A minibinder for a Sphaerisporangium DUF3558 protein

The surface this binder covered on its target, a DUF3558 domain-containing protein from Sphaerisporangium, was built from neighboring strands and short stretches of helix, with a few loops around them. It offered exposed aromatic rings, several serines and glutamines, and a scattering of acidic side chains. The binder was a small helical protein of 67 residues.

The target sequence: MMRRVISLSLLGVLSGCGGGVTLSRAQLDDLGSEGVAPDMVYLVDLPGYELAEQSMSVYNEEGFQAYYFSAEGRQVWFGVDRGSFSDAVCAVKPLHDAEPLVAPDSCEYDEAGWYRTSGRWHEYATVQQGHVIRISGLKADVDRASLKEAISGARHASGAGDAAAASSGVGDLDHSPARRAVGW

The starting binder: LVERYLRELGGFTEEKLARIAADPEKREEFFRFLERFAAHRGVPEEERRRARAEFQELFDRYVREHQ

Here is the predicted structure of the unmutated complex.
Amino acid sequence: MMRRVISLSLLGVLSGCGGGVTLSRAQLDDLGSEGVAPDMVYLVDLPGYELAEQSMSVYNEEGFQAYYFSAEGRQVWFGVDRGSFSDAVCAVKPLHDAEPLVAPDSCEYDEAGWYRTSGRWHEYATVQQGHVIRISGLKADVDRASLKEAISGARHASGAGDAAAASSGVGDLDHSPARRAVGW
Amino acid sequence: LVERYLRELGGFTEEKLARIAADPEKREEFFRFLERFAAHRGVPEEERRRARAEFQELFDRYVREHQ
Repeated sequence: MMRRVISLSLLGVLSGCGGGVTLSRAQLDDLGSEGVAPDMVYLVDLPGYELAEQSMSVYNEEGFQAYYFSAEGRQVWFGVDRGSFSDAVCAVKPLHDAEPLVAPDSCEYDEAGWYRTSGRWHEYATVQQGHVIRISGLKADVDRASLKEAISGARHASGAGDAAAASSGVGDLDHSPARRAVGW
Repeated sequence: LVERYLRELGGFTEEKLARIAADPEKREEFFRFLERFAAHRGVPEEERRRARAEFQELFDRYVREHQ
């Protein structure tokens, strides 16, 4: 009866430090060669979803888009384009996947941006540095709070964050962002 | 089916598709993405099975045209 394995002190350094998905240099170079402006490549952290790396592509002329999927097959679209967004645009611009492609049913503004609905779909949109960032999906797939949190954390893509790097990574915990571009 | 979804998605030129098709790992990842995309839209399993053959033929063509 002695050997208990569940150590209460779960040394498991749990909090991965702000990891999240990152793109390799090769992936960023590929996007650039396809016409995506480098400053418009953004990523989000959406709990329960993973970036489908082969879904990344140019959006319009120089913007960026990608899809995130859950293990259960739920889907979220993420897109970045140059331009502006306002209450007037919010009221008339169709959501990305809306069917039929009509003006949205509602539009609200809050600290994360504009929240819009269209039938079974909903979306957050915000503006950052001249870029319109949108994240949308079915209401049954993803809730409003998750979209809001994801868009609030949208960030420019970067290579492997610095992992702590070598010096401390030697003796430490950080799952230092290995140098591989992992998808799922 | 595959060509329709590629048109709907946008951003997938023949050159890009050829690069994906030439890398076995990327090719498989892209097919999985398309299959999940189709399943999410309610495409029946039987139709998705036929789409695998369509995908292989289409991508083999893209590789040949861009060799």

Each trial altered the incumbent, meaning the best design so far, and was compared with it. All structures and effects on binding were computed rather than measured, and they may be mistaken.

The first trial put phenylalanine in place of His40, on the binder's third helix. For this binder, the change was predicted to hinder binding. The histidine had rested against the target's Arg74, Gln75 and Leu138 and made a hydrogen bond to its Asp141. Phenylalanine kept Gln75 and Leu138 and reached the target's Trp121, but lost Arg74 and the hydrogen bond. Its ring has no nitrogen to offer an aspartate, and the new hydrophobic contact apparently did not make up for that. His40 stayed.

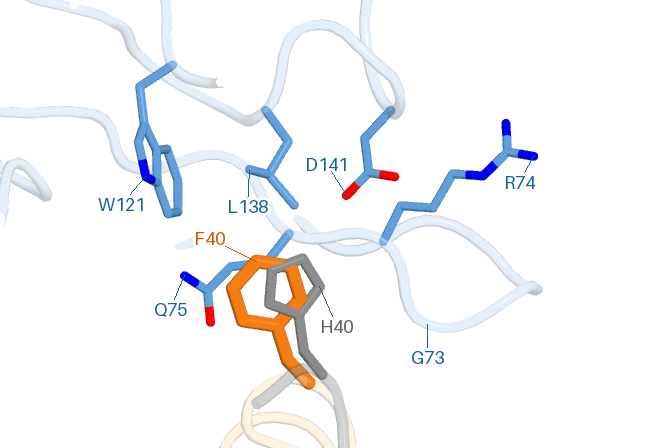
Phenylalanine (orange) in place of the binder's His40 (gray), with the target's Arg74, Gln75, Trp121, Leu138 and Asp141 in blue. Here and below, any dashes link polar atoms that lie close in one sampled model; the text goes by what most predictions agree on, which may be fewer bonds.

The next trial placed leucine at the binder's Lys16, in the second helix. All told, the leucine variant was predicted to bind the target much more weakly. The lysine had lain against the target's Glu34, formed a salt bridge with it, and donated a hydrogen bond to the backbone of the target's Met56. Leucine can make neither polar interaction, and the variant had no reliable placement on the target. The lysine's reach and amino tip probably helped tie these two parts of the surface to the binder.

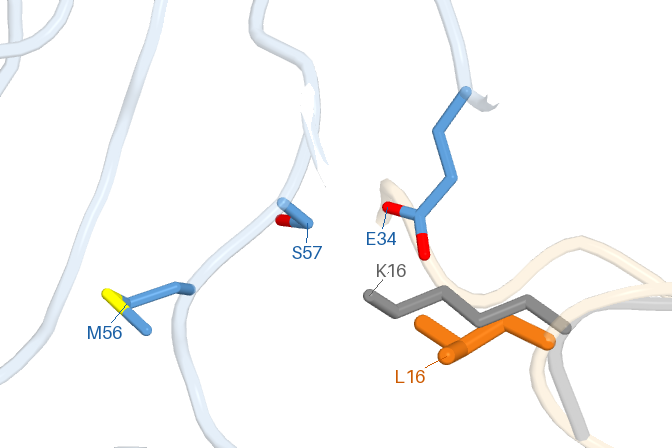
Leucine in place of Lys16, overlaid on the earlier design's position, near the target's Glu34, Met56 and Ser57.

Then came lysine in place of Arg41, on the binder's third helix. Its predicted effect was a tighter hold on the target. The arginine had only grazed the target's Asp97, and the lysine only grazed its Glu99, so the local contacts explained little. Elsewhere, the binder's Gly10 gained backbone hydrogen bonds to the target's Ser57 and Gln65, perhaps reflecting a small change in seating. This variant became the incumbent, and Lys41 was carried forward.

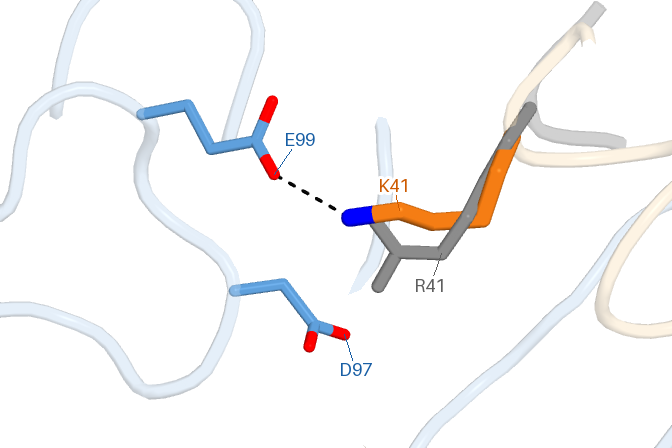
Lysine in place of Arg41, with the target's Asp97 and Glu99.

The fourth trial used isoleucine in place of the binder's Phe30, also in the third helix. Against the target, this variant was predicted to perform far worse than the incumbent. The phenylalanine had packed against the target's Gln54, whereas the isoleucine variant could not be placed with confidence. Both side chains are hydrophobic, so shape seemed to matter: a flat ring can lie along a glutamine in a way that a short, branched side chain cannot. The ring may also have supported the binder's own fold.

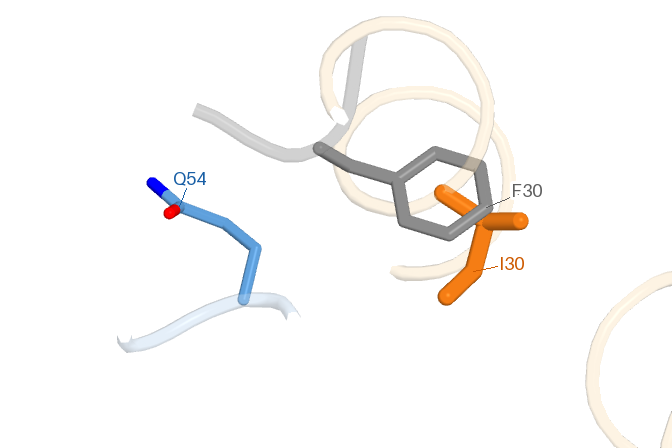
Isoleucine in place of Phe30, beside the target's Gln54.

Leucine in place of Phe12 followed, in the loop between the binder's first two helices. Introduced into this binder, it was a large setback for predicted binding. In the starting design the phenylalanine had sat against the target's Ser55 and Ser57. With leucine, no dependable arrangement of the complex emerged. The smaller side chain may have covered that patch poorly or given the loop less support, and Phe12 was retained.

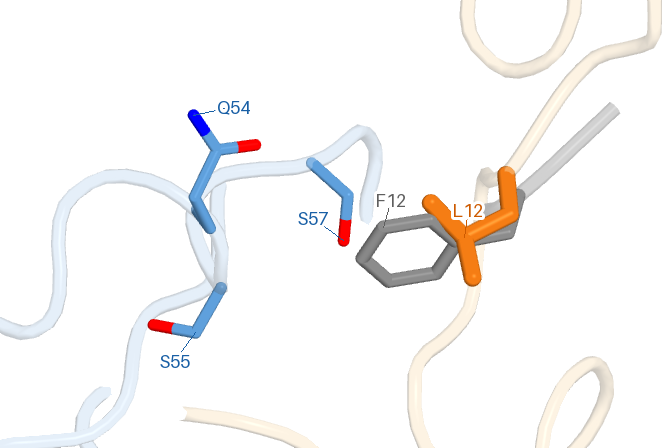
Leucine in place of Phe12, near the target's Gln54, Ser55 and Ser57.

The sixth trial combined valine in place of Glu15, on the binder's second helix, with glutamine in place of Glu29, on its third. For this binder, the pair was predicted to help binding. Glu29 had packed against and hydrogen-bonded to the target's Gln54, but sat close to the like charge of the target's Glu53. Glutamine kept the Gln54 contacts and hydrogen-bonded to Glu53 too. Glu15 had made no lasting contact, and valine merely brushed the target's Ser33 and Glu34.

Shedding two negative charges plausibly suited this acidic surface, though neither change was tested alone. The binder's Arg19 also gained packing and a salt bridge with the target's Asp30, and a hydrogen bond to its Ser33. Meanwhile, the binder's Lys26 lost its salt bridge to Asp30, its Gly10 lost the bond to Ser57, and its Phe12 eased away from Ser55. Val15 and Gln29 joined Lys41 in the new incumbent.

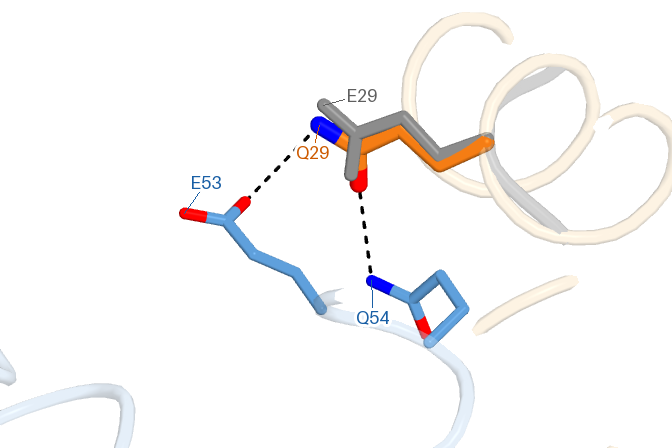
Glutamine in place of Glu29, with the old binder overlaid on the new position, beside the target's Glu53 and Gln54.

Next, arginine went in place of both Lys16 and Gln29 on the binder. All told, the double arginine variant was expected to bind much more weakly. It found no convincing position, whereas Lys16 had engaged the target's Glu34, Met56 and Ser57, and Gln29 the target's Glu53 and Gln54. Positive charge near glutamates was apparently not enough. Arginine's broad tip may have fitted badly at either site, and the trial could not say which.

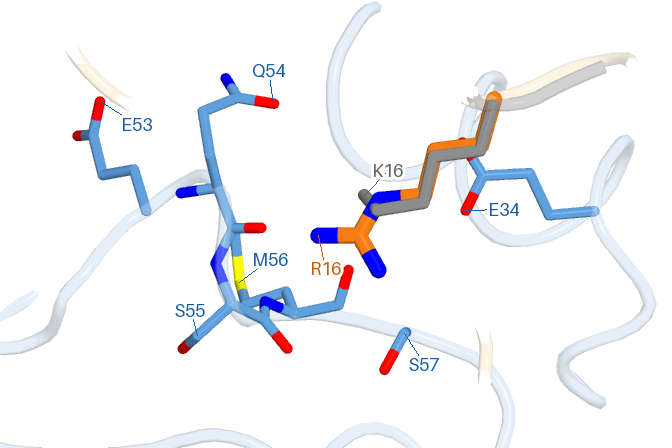
Arginine in place of Lys16, overlaid on the earlier design's position, near the target's Glu34, Met56 and Ser57.

The eighth trial put leucine in place of His66, at the end of the binder's fourth helix. The modelled hold on the target became much looser. Neither residue kept up any contact with the target, and the binder even regained Phe12's packing against the target's Ser55 and Lys26's salt bridge to its Asp30. The contacts did not explain this result, and His66 stayed.

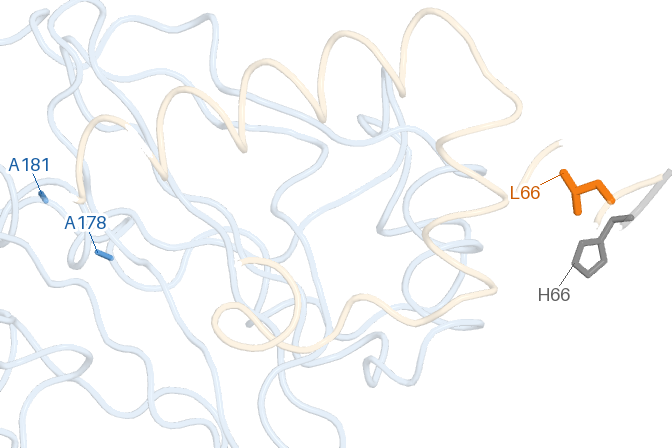
Leucine in place of His66, with the target's Ala178 and Ala181.

Isoleucine in place of Phe33 was then paired with lysine in place of Arg36, both on the binder's third helix. Against the target, the variant fared far worse than the incumbent in the prediction. Phe33 had spanned the target's Ala52, Ser55, Tyr67 and Phe69, while isoleucine reached only Ala52 and Phe69. Arg36 had packed on the target's Phe69 and hydrogen-bonded to its Ser70 backbone, while lysine just skimmed Ser70, Ala71 and Gly73.

The whole binder shifted, losing the backbone bonds from its Leu9 and Gly10 to the target's Gln65, and Lys16's packing on the target's Ser57. Both changes removed a flat group from beside the target's aromatic rings, and either could have unseated the helix.

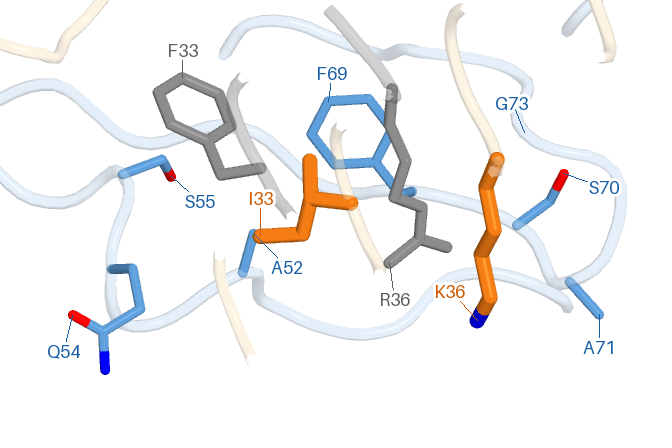
Isoleucine in place of Phe33 and lysine in place of Arg36, near the target's Ala52, Ser55, Phe69 and Ser70.

The tenth trial set leucine in place of both Gln29 and His40. Introduced into this binder, the two leucines were a major setback for computed binding, and left its location uncertain. Leucine could supply neither Gln29's hydrogen bonds to the target's Glu53 and Gln54 nor His40's bond to its Asp141. This agreed with the earlier phenylalanine result in suggesting a polar role for position 40, although here the change at 29 could have been responsible.

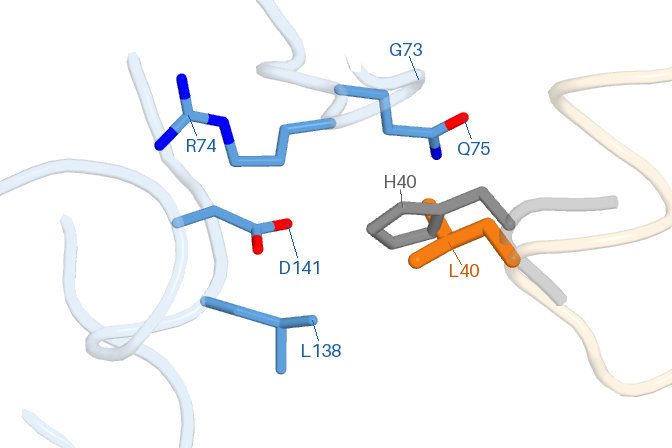
Leucine in place of His40, near the target's Arg74, Gln75, Leu138 and Asp141.

Another trial used methionine in place of both Lys16 and Arg32, the latter on the third helix. For this binder, the changes were predicted to hinder binding severely, and no trustworthy complex resulted. Methionine is long and flexible like lysine, but cannot form its salt bridge to the target's Glu34 or its hydrogen bond to the Met56 backbone. Arg32 had only a glancing contact with the target's Glu50. The leucine trial made position 16 the likelier cause, without clearing position 32.

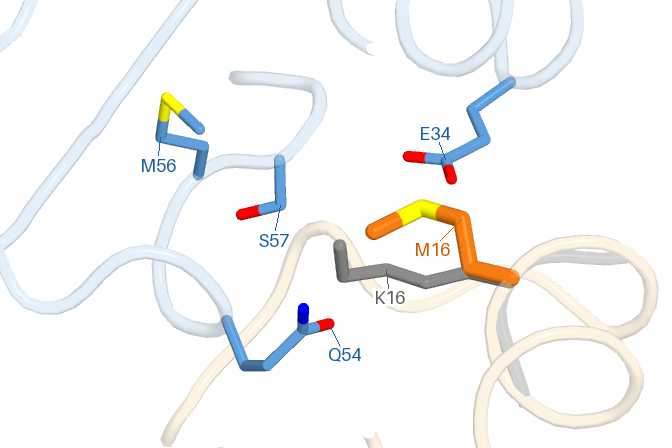
Methionine in place of Lys16, overlaid on the earlier design's position, near the target's Glu34, Met56 and Ser57.

The twelfth trial brought tryptophan in place of the binder's Val15 and serine in place of its Phe33. All told, this variant was modelled as binding far more weakly, with no settled position on the target. Serine was probably too small to fill the space beside the target's Tyr67 and Phe69. Tryptophan also added considerable bulk where valine had just met the target's Ser33 and Glu34, so the two effects could not be separated.

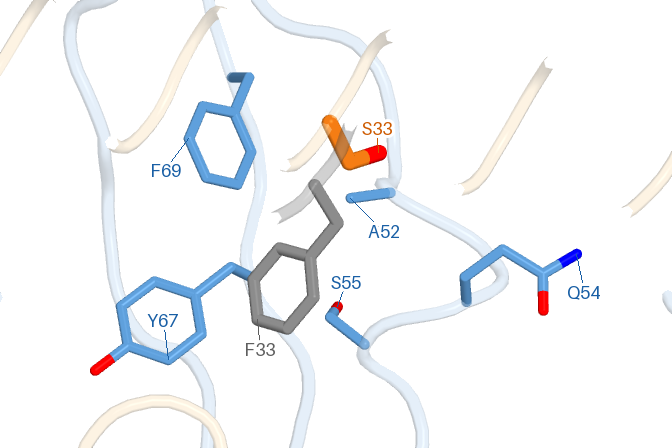
Serine in place of Phe33, near the target's Ala52, Ser55, Tyr67 and Phe69.

Then came methionine in place of Ile20, on the binder's second helix, with leucine in place of Phe33. The predicted effect was a far looser hold, and the variant could not be reliably positioned. Ile20 had scarcely met the target's Gln54, though it may have mattered within the binder. Leucine kept position 33 hydrophobic but lacked a ring to set against the target's Tyr67 and Phe69. That suggested a need for an aromatic residue, although every replacement of Phe33 came with a second change.

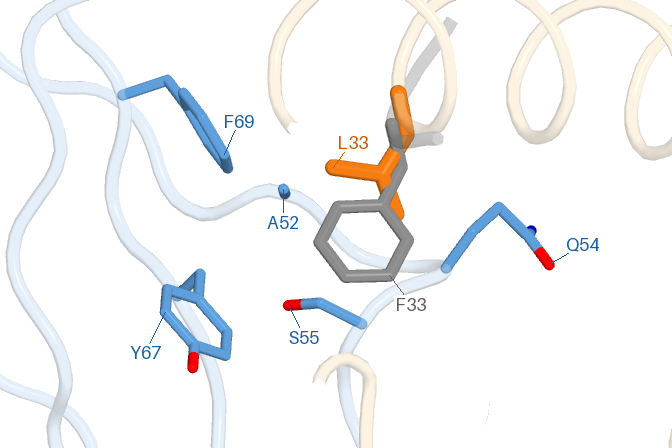
Leucine in place of Phe33, near the target's Ala52, Ser55, Tyr67 and Phe69.

The fourteenth trial combined tyrosine in place of Leu9, on the binder's first helix, with isoleucine in place of Lys26, on its third. Against the target, the variant was predicted to do much worse than the incumbent, and its placement was doubtful. Leu9 had made a backbone hydrogen bond to the target's Gln65, and Lys26 had packed against its Gln54. Tyrosine could in principle keep that bond, but its bulk may have displaced the backbone. Isoleucine, for its part, lacked the lysine's reach and charge.

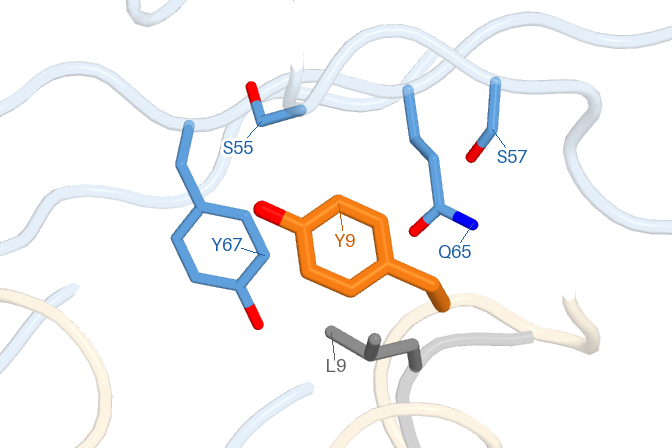
Tyrosine in place of Leu9, near the target's Ser55, Ser57, Gln65 and Tyr67.

Leucine in place of Phe12 was then tried again, now alongside Val15, Gln29 and Lys41. Introduced into this binder, it was once more a large setback for predicted binding, with no credible fit to the target. By now the phenylalanine only lightly touched the target's Gln54, Ser55 and Ser57, so direct contact hardly explained the loss. A role in shaping the binder's own loop would fit both results.

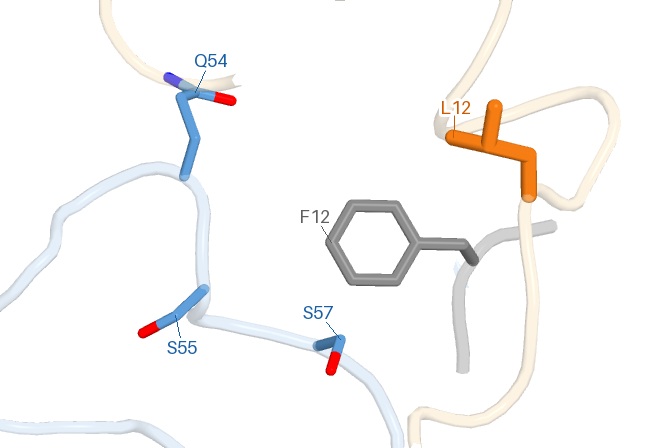
Leucine in place of Phe12, overlaid on the earlier design's position, near the target's Gln54, Ser55 and Ser57.

The best design overall was the one from the sixth trial, carrying Val15, Gln29 and Lys41. It was predicted to bind far better than the starting design, and its interface was modelled with confidence.

The final binder: LVERYLRELGGFTEVKLARIAADPEKREQFFRFLERFAAHKGVPEEERRRARAEFQELFDRYVREHQ

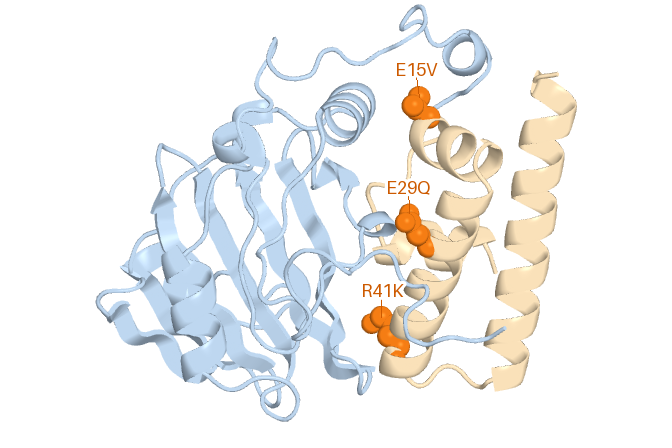
The final complex, with the target in pale blue, the binder in pale orange and the side chains that differ from the start as orange spheres.

On this target, the predictions favored an aromatic center with well-fitted polar groups around it. The binder's Phe30 lay on the target's Gln54, its Phe33 and Arg36 on Phe69, and its Phe33 and untested Phe37 on Tyr67. The target's acidic residues were met by lysine at binder position 16 for Glu34, the untested Arg19 for Asp30 and Glu34, neutral glutamine at 29 for Glu53, and histidine at 40 for Asp141. The backbone of the binder's Leu9 and Gly10 held the target's Gln65.

Away from the main contacts, the predictions favored keeping the binder's Phe12, Lys41 and His66, with Val15 supported only in company with Gln29. They argued against shrinking the phenylalanines, replacing hydrogen-bonding side chains with hydrophobic ones, leaving negative charge beside the target's Glu53, and assuming that lysine and arginine were interchangeable.